Mutating a nanobody against a cyclic-phosphate processing receiver domain

The starting design is a nanobody that rests all three of its binding loops, CDR1 to CDR3, on a cyclic-phosphate processing receiver domain-containing protein from Pseudomonadota. Every structure and binding outcome here comes from computation, with nothing measured.

Target sequence, possibly one domain of the protein: MWLLIDDVRDLNADAIARTPEAGQRLLASGPWACLCLDHDLGTDQTGLDVLHWAIGHDCLPQRVQLVTTNLTARSKMAAALHAAGYNSADGLNFKHTDGVNS

Starting nanobody: EVQLVESGGGLVQPGGSLTLSCAASGFTVSNRASAWYRQAPGKKRELVAGINWRGRPNYMDSVKGRFTISRDNAKNSVYLQMNSLRAEDTAVYYCAAIAEDDYRGYYWGQGTLVTVSS

In silico complex, binder last:
């Protein structure tokens, strides 16, 4: 179950939200294994705003893939994910490491 | 080998209660997004309740306030408490869990029948 939040692209996902509001509704009605998240969503709300919202509502999937090419935005989103307990080896694919192994 | 086994279905009167159980074997439900789906005759299978990898529940609108999903890591099980049952809740209920390998597959149970009838 992969959710893509991207206003333009069609990636291989099980559901696609084209707006931040649709993305928030879908995130809240999971379950989702992975969120693929773009930053520029064509609105005042950005992918970073959706990410903060999902963390605060405890509906962020265990895996998050950043699909933005905006390096400044990606760095900010990566910092938010690190602060929420996610880690990545490539700065694009994040997984929560404090989810108990076993 | 991976298995999900639902139990607890049966015949109940409107306004009654049932607890569905879903026992997992071959994998753990800990930190694993899981859900209950249902399918009534002639209808598409629909998501009833989900529980995310951290344990946060979500519900379809028609069951909010009546149904509660929960996960018991020690018993390796997922539950659905159904209260204030209505005729429209009649369906086969399926337990599902996200398959670990590529996060695109699901493990499914065989289903348990719930009939709400006067």

Numbering is sequential along each chain, with no antibody scheme. In CDR1, binder A33 and A35 lie against target P31. CDR2 meets the target stretch from H57 to Q62, with binder N52, R54 and R56 gathered around target D58. In CDR3, binder I98, Y103, R104 and Y106 together cover target M1, W2, N12, D14, A33 and R63. Each mutant is compared with the working design, the best one so far.

1. If the N52Y, Y103W, R104Y mutant were built, would it outbind the starting design? Result: Most likely, yes, by prediction, and it becomes the working design. Binder Y52 trades a hydrogen bond to the target's D58 backbone for bonds to the backbone of L27, A28 and G30, and lies against G30, P31 and C59. Binder W103 leaves target M1 and A33, keeps R63 and reaches C34 and N93 to K95. Binder Y104 gives up a salt bridge to target D14 but gains M1, C34 and Q65. Aromatic rings may suit these surfaces, though this mutant cannot apportion credit.

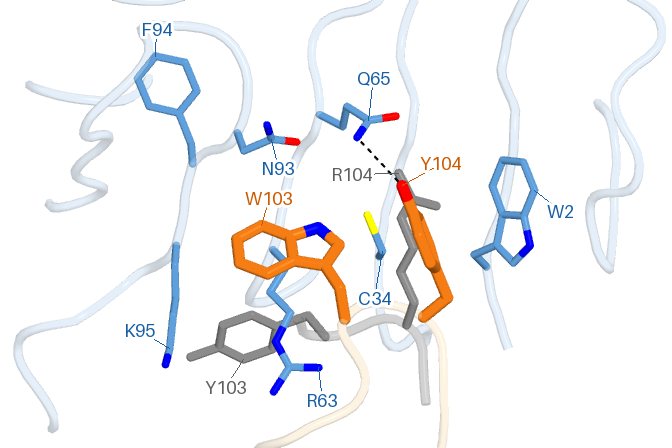
Y103W and R104Y, with the old binder laid onto the new pose, old side chains gray, new ones orange, and target W2, C34, R63, Q65 and N93 to K95 blue. Each close-up shows one of several predicted models, with close polar atoms joined by dashes; some don't hold up in repeat predictions, and the text doesn't count them.

2. Does swapping in Y106F change the binder's hold? Result: Yes, it is predicted to hold better, and F106 is kept. This CDR3 ring loses its hydrogen bond to the target's P31 backbone, stays against M1 and A33, and adds W32. Binder L47 also meets target G30. The largely nonpolar patch probably prefers a ring without a hydroxyl.

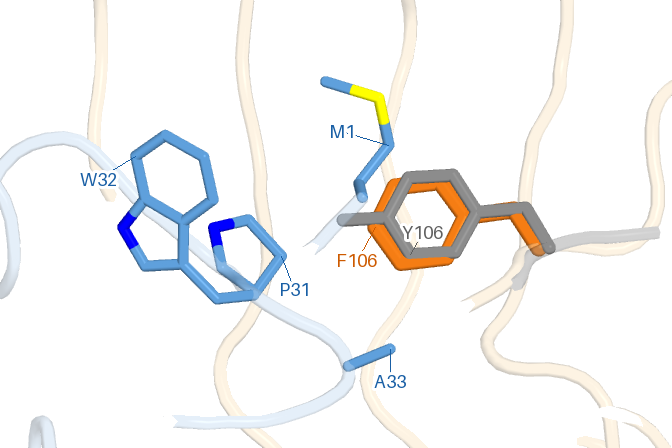
Y106F with target M1, P31, W32 and A33.

3. Is D102T better, worse or a tie? Result: Worse in predicted binding, so D102 stays. Either residue at this CDR3 position uses its backbone to hydrogen-bond with target R63, so the contacts do not explain the drop.

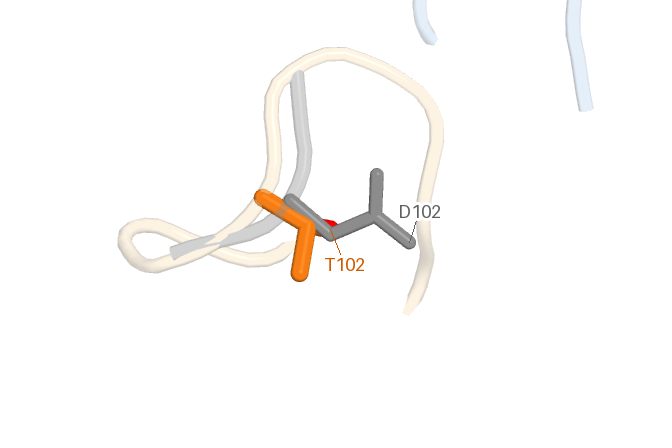
D102T, with no target residue near enough to draw.

4. Would an S34T mutant beat the working design? Result: Probably not; they are predicted to be even, and S34 stays. Both side chains only graze target P31 from CDR1, which may be why an added methyl matters little. New contacts elsewhere, including a hydrogen bond from binder W53 to target Y86, bring no clear benefit.

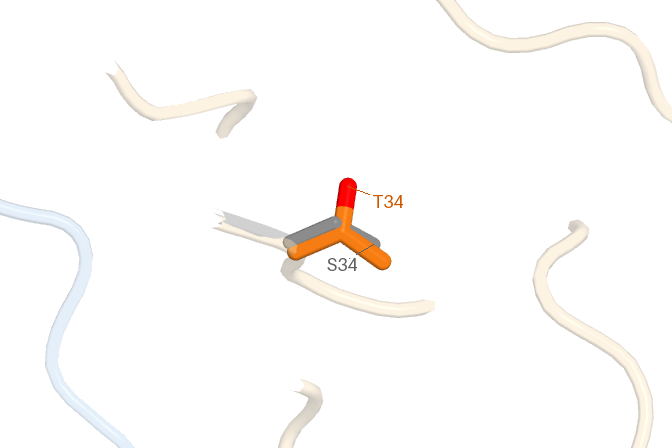
S34T, with no target residue within drawing range.

5. With I51V, Y104Q and F106T swapped in, does the binder hold on differently? Result: Yes, its predicted hold is far weaker, and none is kept. Binder position 51 in CDR2 still only brushes target P31. Binder Q104 loses target M1, C34 and Q65 and scarcely reaches W2, while binder T106 has just a hydrogen bond to the target's M1 backbone. Removing the CDR3 rings is the likely cause, though the mutations are not separated.

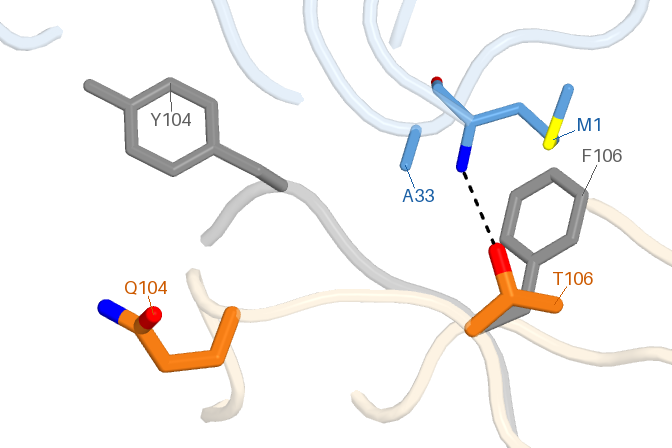
Y104Q and F106T near target M1 and A33, with the old binder laid onto the new pose.

6. Which label fits Y104W: better, worse or tie? Result: Worse, as modelled, so Y104 stays. Tryptophan keeps the backbone bond with target M1, still covers W2 and C34, and adds C36, but loses the hydrogen bond to Q65. That suggests tyrosine's hydroxyl is worth more against these strands than extra ring surface.

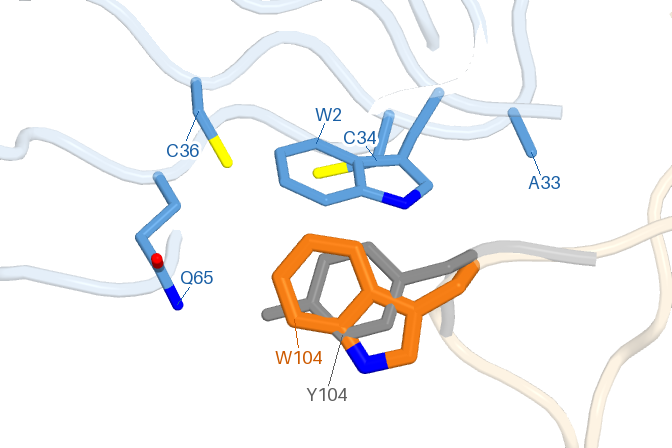
Y104W with target W2, A33, C34, C36 and Q65.

7. If built, would A99S bind better than the working design? Result: Probably not; the prediction puts them level, and A99 stays. This CDR3 residue bonds to target R63 through its backbone, which serine, also small, can do equally well.

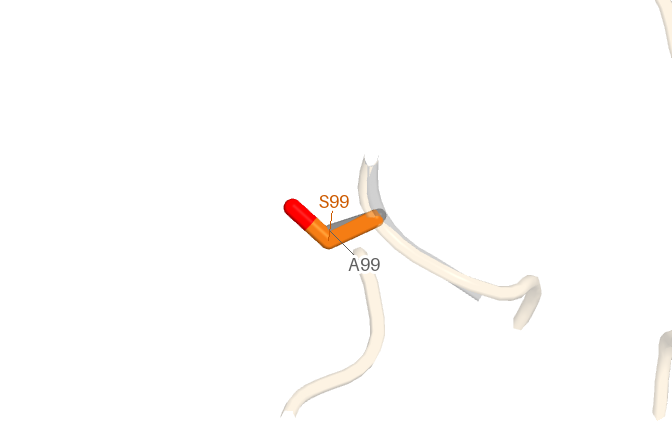
A99S, with no target residue close enough to show.

8. Does W53H alter the binder's grip? Result: Yes, the predicted grip weakens, so W53 stays. Histidine in this CDR2 position retains the bond to the target's L60 backbone and still touches Q62 and H96. However, binder N31, A99 and Y104 lose backbone hydrogen bonds to target Q62, R63 and M1, respectively. The larger ring may help seat the other loops.

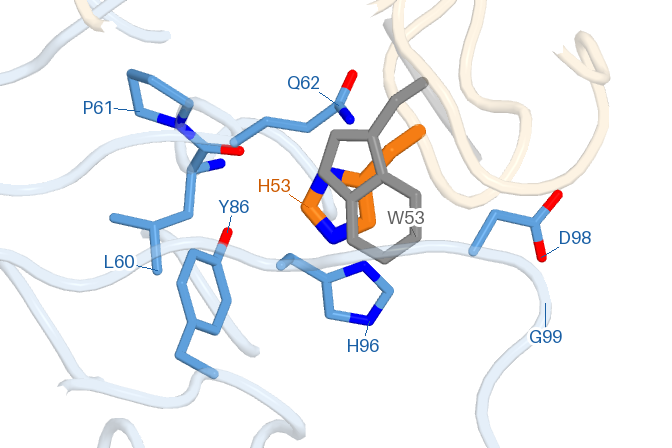
W53H with target L60, P61, Q62, Y86 and H96.

9. How should Y52V be tagged: better, worse or tie? Result: Far worse, by prediction, and Y52 stays. Tyrosine bonds to the target backbone at L27, A28 and G30, whereas the valine mutant cannot be placed reliably on the target. A short side chain with no hydroxyl presumably cannot replace that anchor.

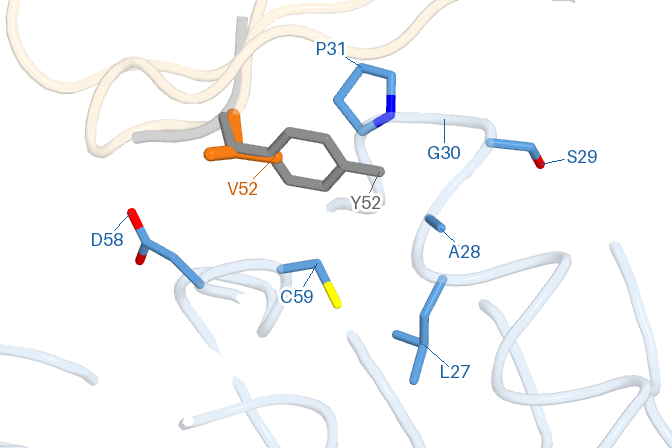
Y52V with target L27 to P31, D58 and C59.

10. Would A99Y outdo the working design? Result: Probably not; it is expected to fall far short, so A99 stays. Tyrosine loses the backbone bond to target R63 and finds no stable contact of its own. Binder W103 also comes away from target C34 and F94. Since serine is tolerated here, bulk probably disturbs the lie of CDR3.

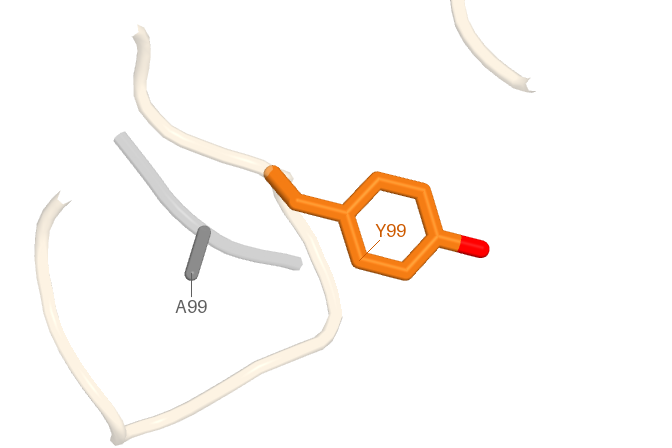
A99Y, with no target residue near enough to draw.

11. If Y52N is swapped in, does the hold change? Result: Yes, the modelled hold is far weaker, and Y52 stays. Asparagine returns to the target's D58 backbone, abandoning tyrosine's bonds and packing around L27 to P31. This reversion isolates a mutation from the first mutant and supports a major role for the long, hydroxyl-tipped ring.

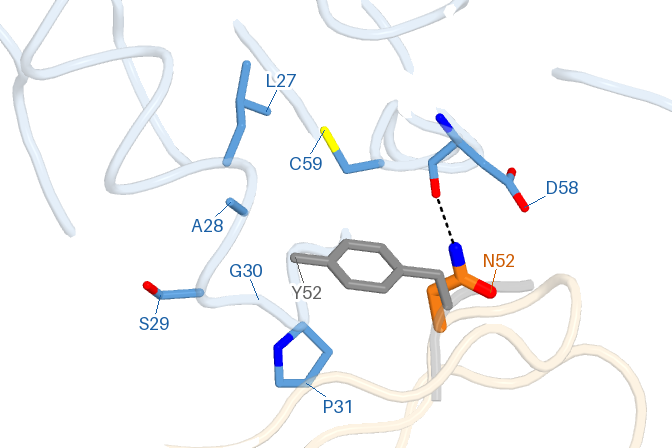
Y52N with target L27 to P31, D58 and C59.

12. Is the Y52N, I98A, W103Y mutant better, worse or tied? Result: Far worse in predicted binding, and it is set aside. Binder N52 again bonds to target D58. In CDR3, A98 hardly reaches target A33, where isoleucine touches both A33 and Q62, and binder Y103 holds none of tryptophan's strand contacts. Y52N is very costly alone, so the effects of the other mutations cannot be read here.

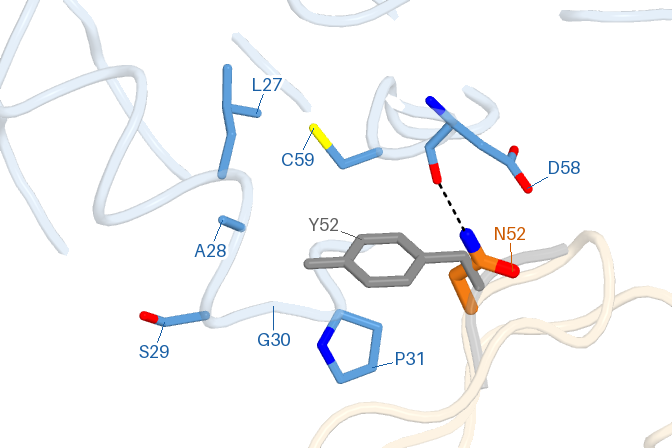
The Y52N site of this mutant, with target L27 to P31, D58 and C59.

13. Would combining Y52N, I98E and A99S beat the working design? Result: Probably not; predicted binding falls far short, and the mutant is dropped. Binder E98 forms a salt bridge with target R63, but binder S99 and D102 lose their backbone bonds to that arginine. Binder N52 again reaches only target D58, which could by itself account for a large loss.

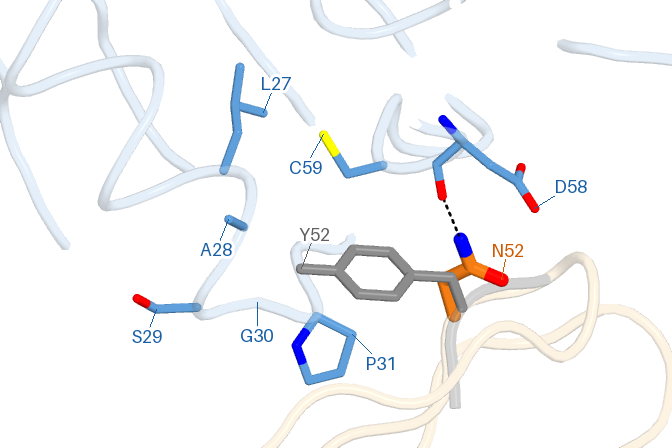
Y52N in this combination, with target L27 to P31, D58 and C59.

14. Does I98A alone change how the binder holds on? Result: Yes, it is predicted to hold better, and A98 joins the working design. Alanine keeps target A33 and releases Q62, as do the backbones of binder N31 and A33. In exchange, binder Y37 meets target M1, binder W53 meets target P61, and binder R54 hydrogen-bonds to target H96. A smaller side chain may let the surrounding interface settle more favorably.

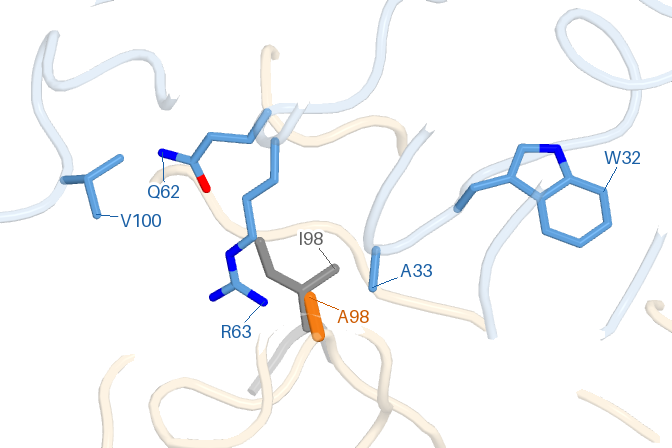
I98A with target W32, A33, Q62, R63 and V100.

15. Better, worse or tie: where does W103E belong? Result: Far worse, as computed, so W103 stays. Tryptophan spreads over target C34, R63, N93 and F94, while glutamate makes no lasting contact despite the positive charge on R63. These strands appear to need a broad ring more than an opposite charge.

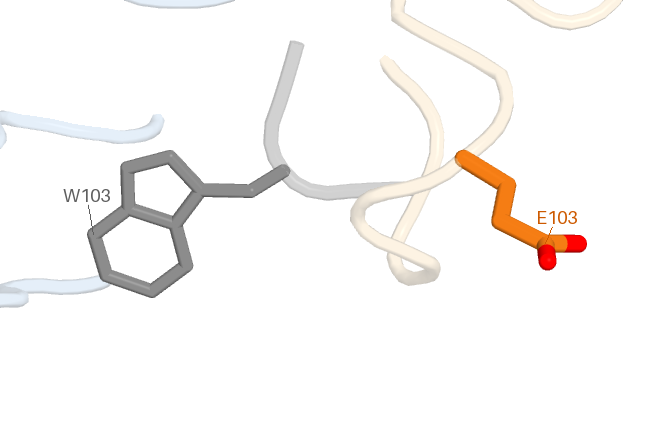
W103E, with the old binder laid onto the new pose and no target residue close enough to draw.

16. If N31Y were built, would it outbind the working design? Result: Probably not; they are expected to be even, and N31 stays. This CDR1 position loses a hydrogen bond to the target's G99 backbone, still touches G99 and adds D98. The extra packing may roughly repay the lost bond.

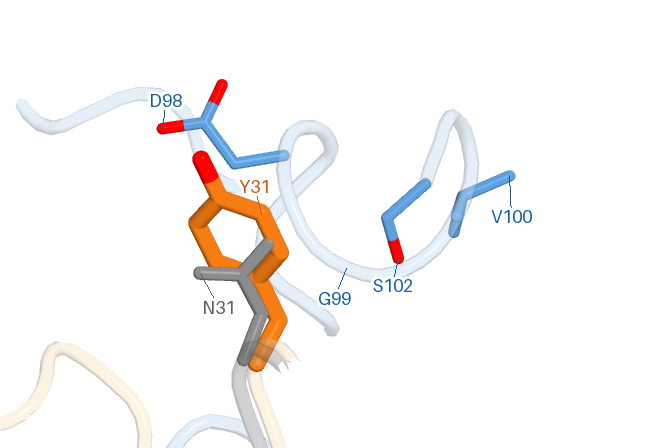
N31Y with target D98, G99, V100 and S102.

17. Does the binder grip differently with A98E? Result: Yes, its predicted grip is far weaker, so A98 stays. Glutamate keeps target A33 and gains a salt bridge to R63, yet binder D102 loses its bond to that arginine, binder W103 leaves target C34, and binder Y37 leaves target M1. Fitting a longer, charged side chain here seems to cost more than the salt bridge returns.

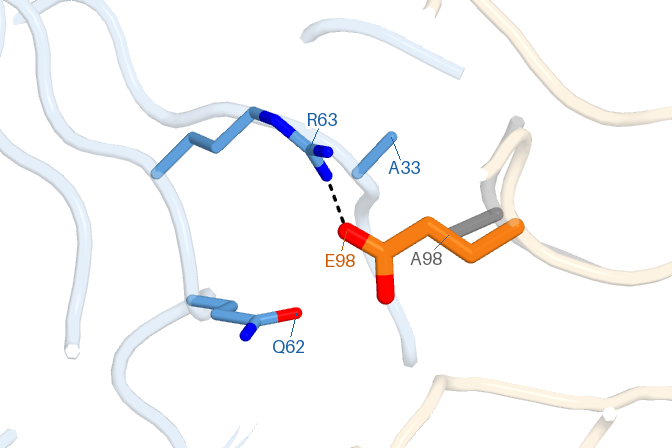
A98E with target A33, Q62 and R63.

18. Does Y52L count as better, worse or a tie? Result: Far worse in predicted binding, and Y52 stays. Leucine retains only target C59, losing the packing against G30 and P31 and all of tyrosine's hydrogen bonds. As with valine, nonpolar bulk alone appears insufficient.

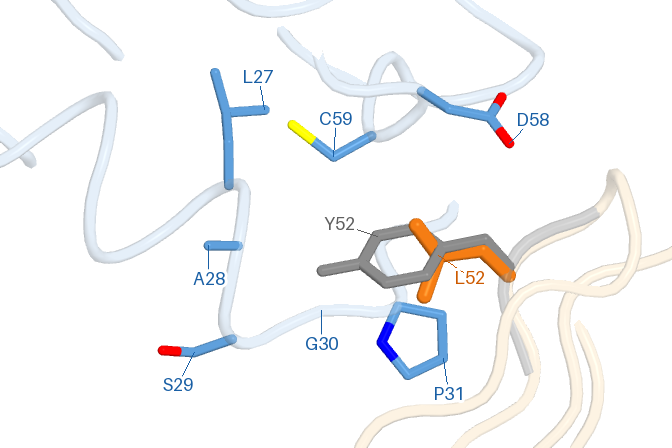
Y52L with target L27 to P31, D58 and C59.

19. Would the Y52N, W103Y, F106Y mutant beat the working design? Result: Probably not; it is predicted to fall far short and is set aside. The mutations replace residues that engage the target's P31 loop, its strands and its M1 patch, and no dependable binding arrangement emerges. Individual shares are unknown, though the loss agrees with the single mutations at binder positions 52 and 106.

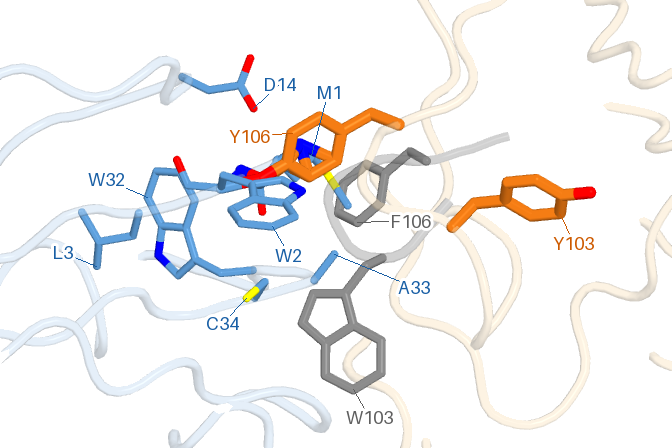
F106Y and W103Y with target M1, W2, L3, D14 and W32 to C34.

The best design overall carries N52Y, I98A, Y103W, R104Y and Y106F. It is predicted to bind far better than the start, and its interface is modelled with confidence.

Final nanobody: EVQLVESGGGLVQPGGSLTLSCAASGFTVSNRASAWYRQAPGKKRELVAGIYWRGRPNYMDSVKGRFTISRDNAKNSVYLQMNSLRAEDTAVYYCAAAAEDDWYGFYWGQGTLVTVSS

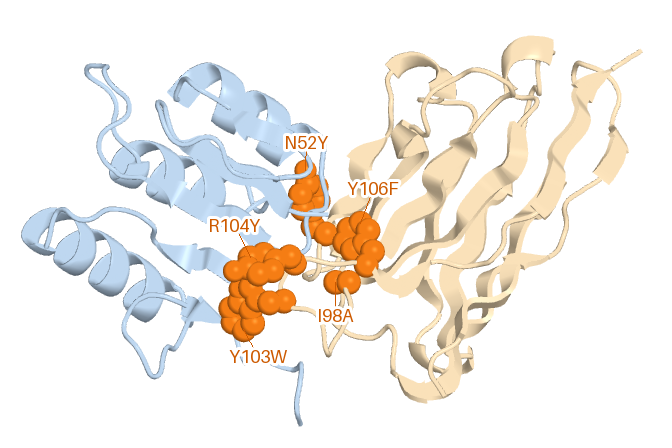
The whole final complex, with the target pale blue, the binder pale orange and side chains that differ from the start as orange spheres.

The predictions favor a binder that meets this target with particular aromatic side chains. In CDR2, they favor tyrosine at 52, bonding to the target backbone at L27, A28 and G30, and tryptophan over histidine at 53. In CDR3, they favor tryptophan at 103 across the target's strands, tyrosine at 104 to reach target Q65, and phenylalanine at 106 against target M1, W32 and A33. Binder positions 98 and 99 do best small, with alanine at 98 and alanine or serine at 99, and aspartate is preferred to threonine at 102. Binder positions 31 and 34 tolerate the mutations tried.

The predictions argue against shorter, nonaromatic residues at binder position 52, a bulky ring at 99, and glutamate at 98 or 103, even where it can pair with target R63.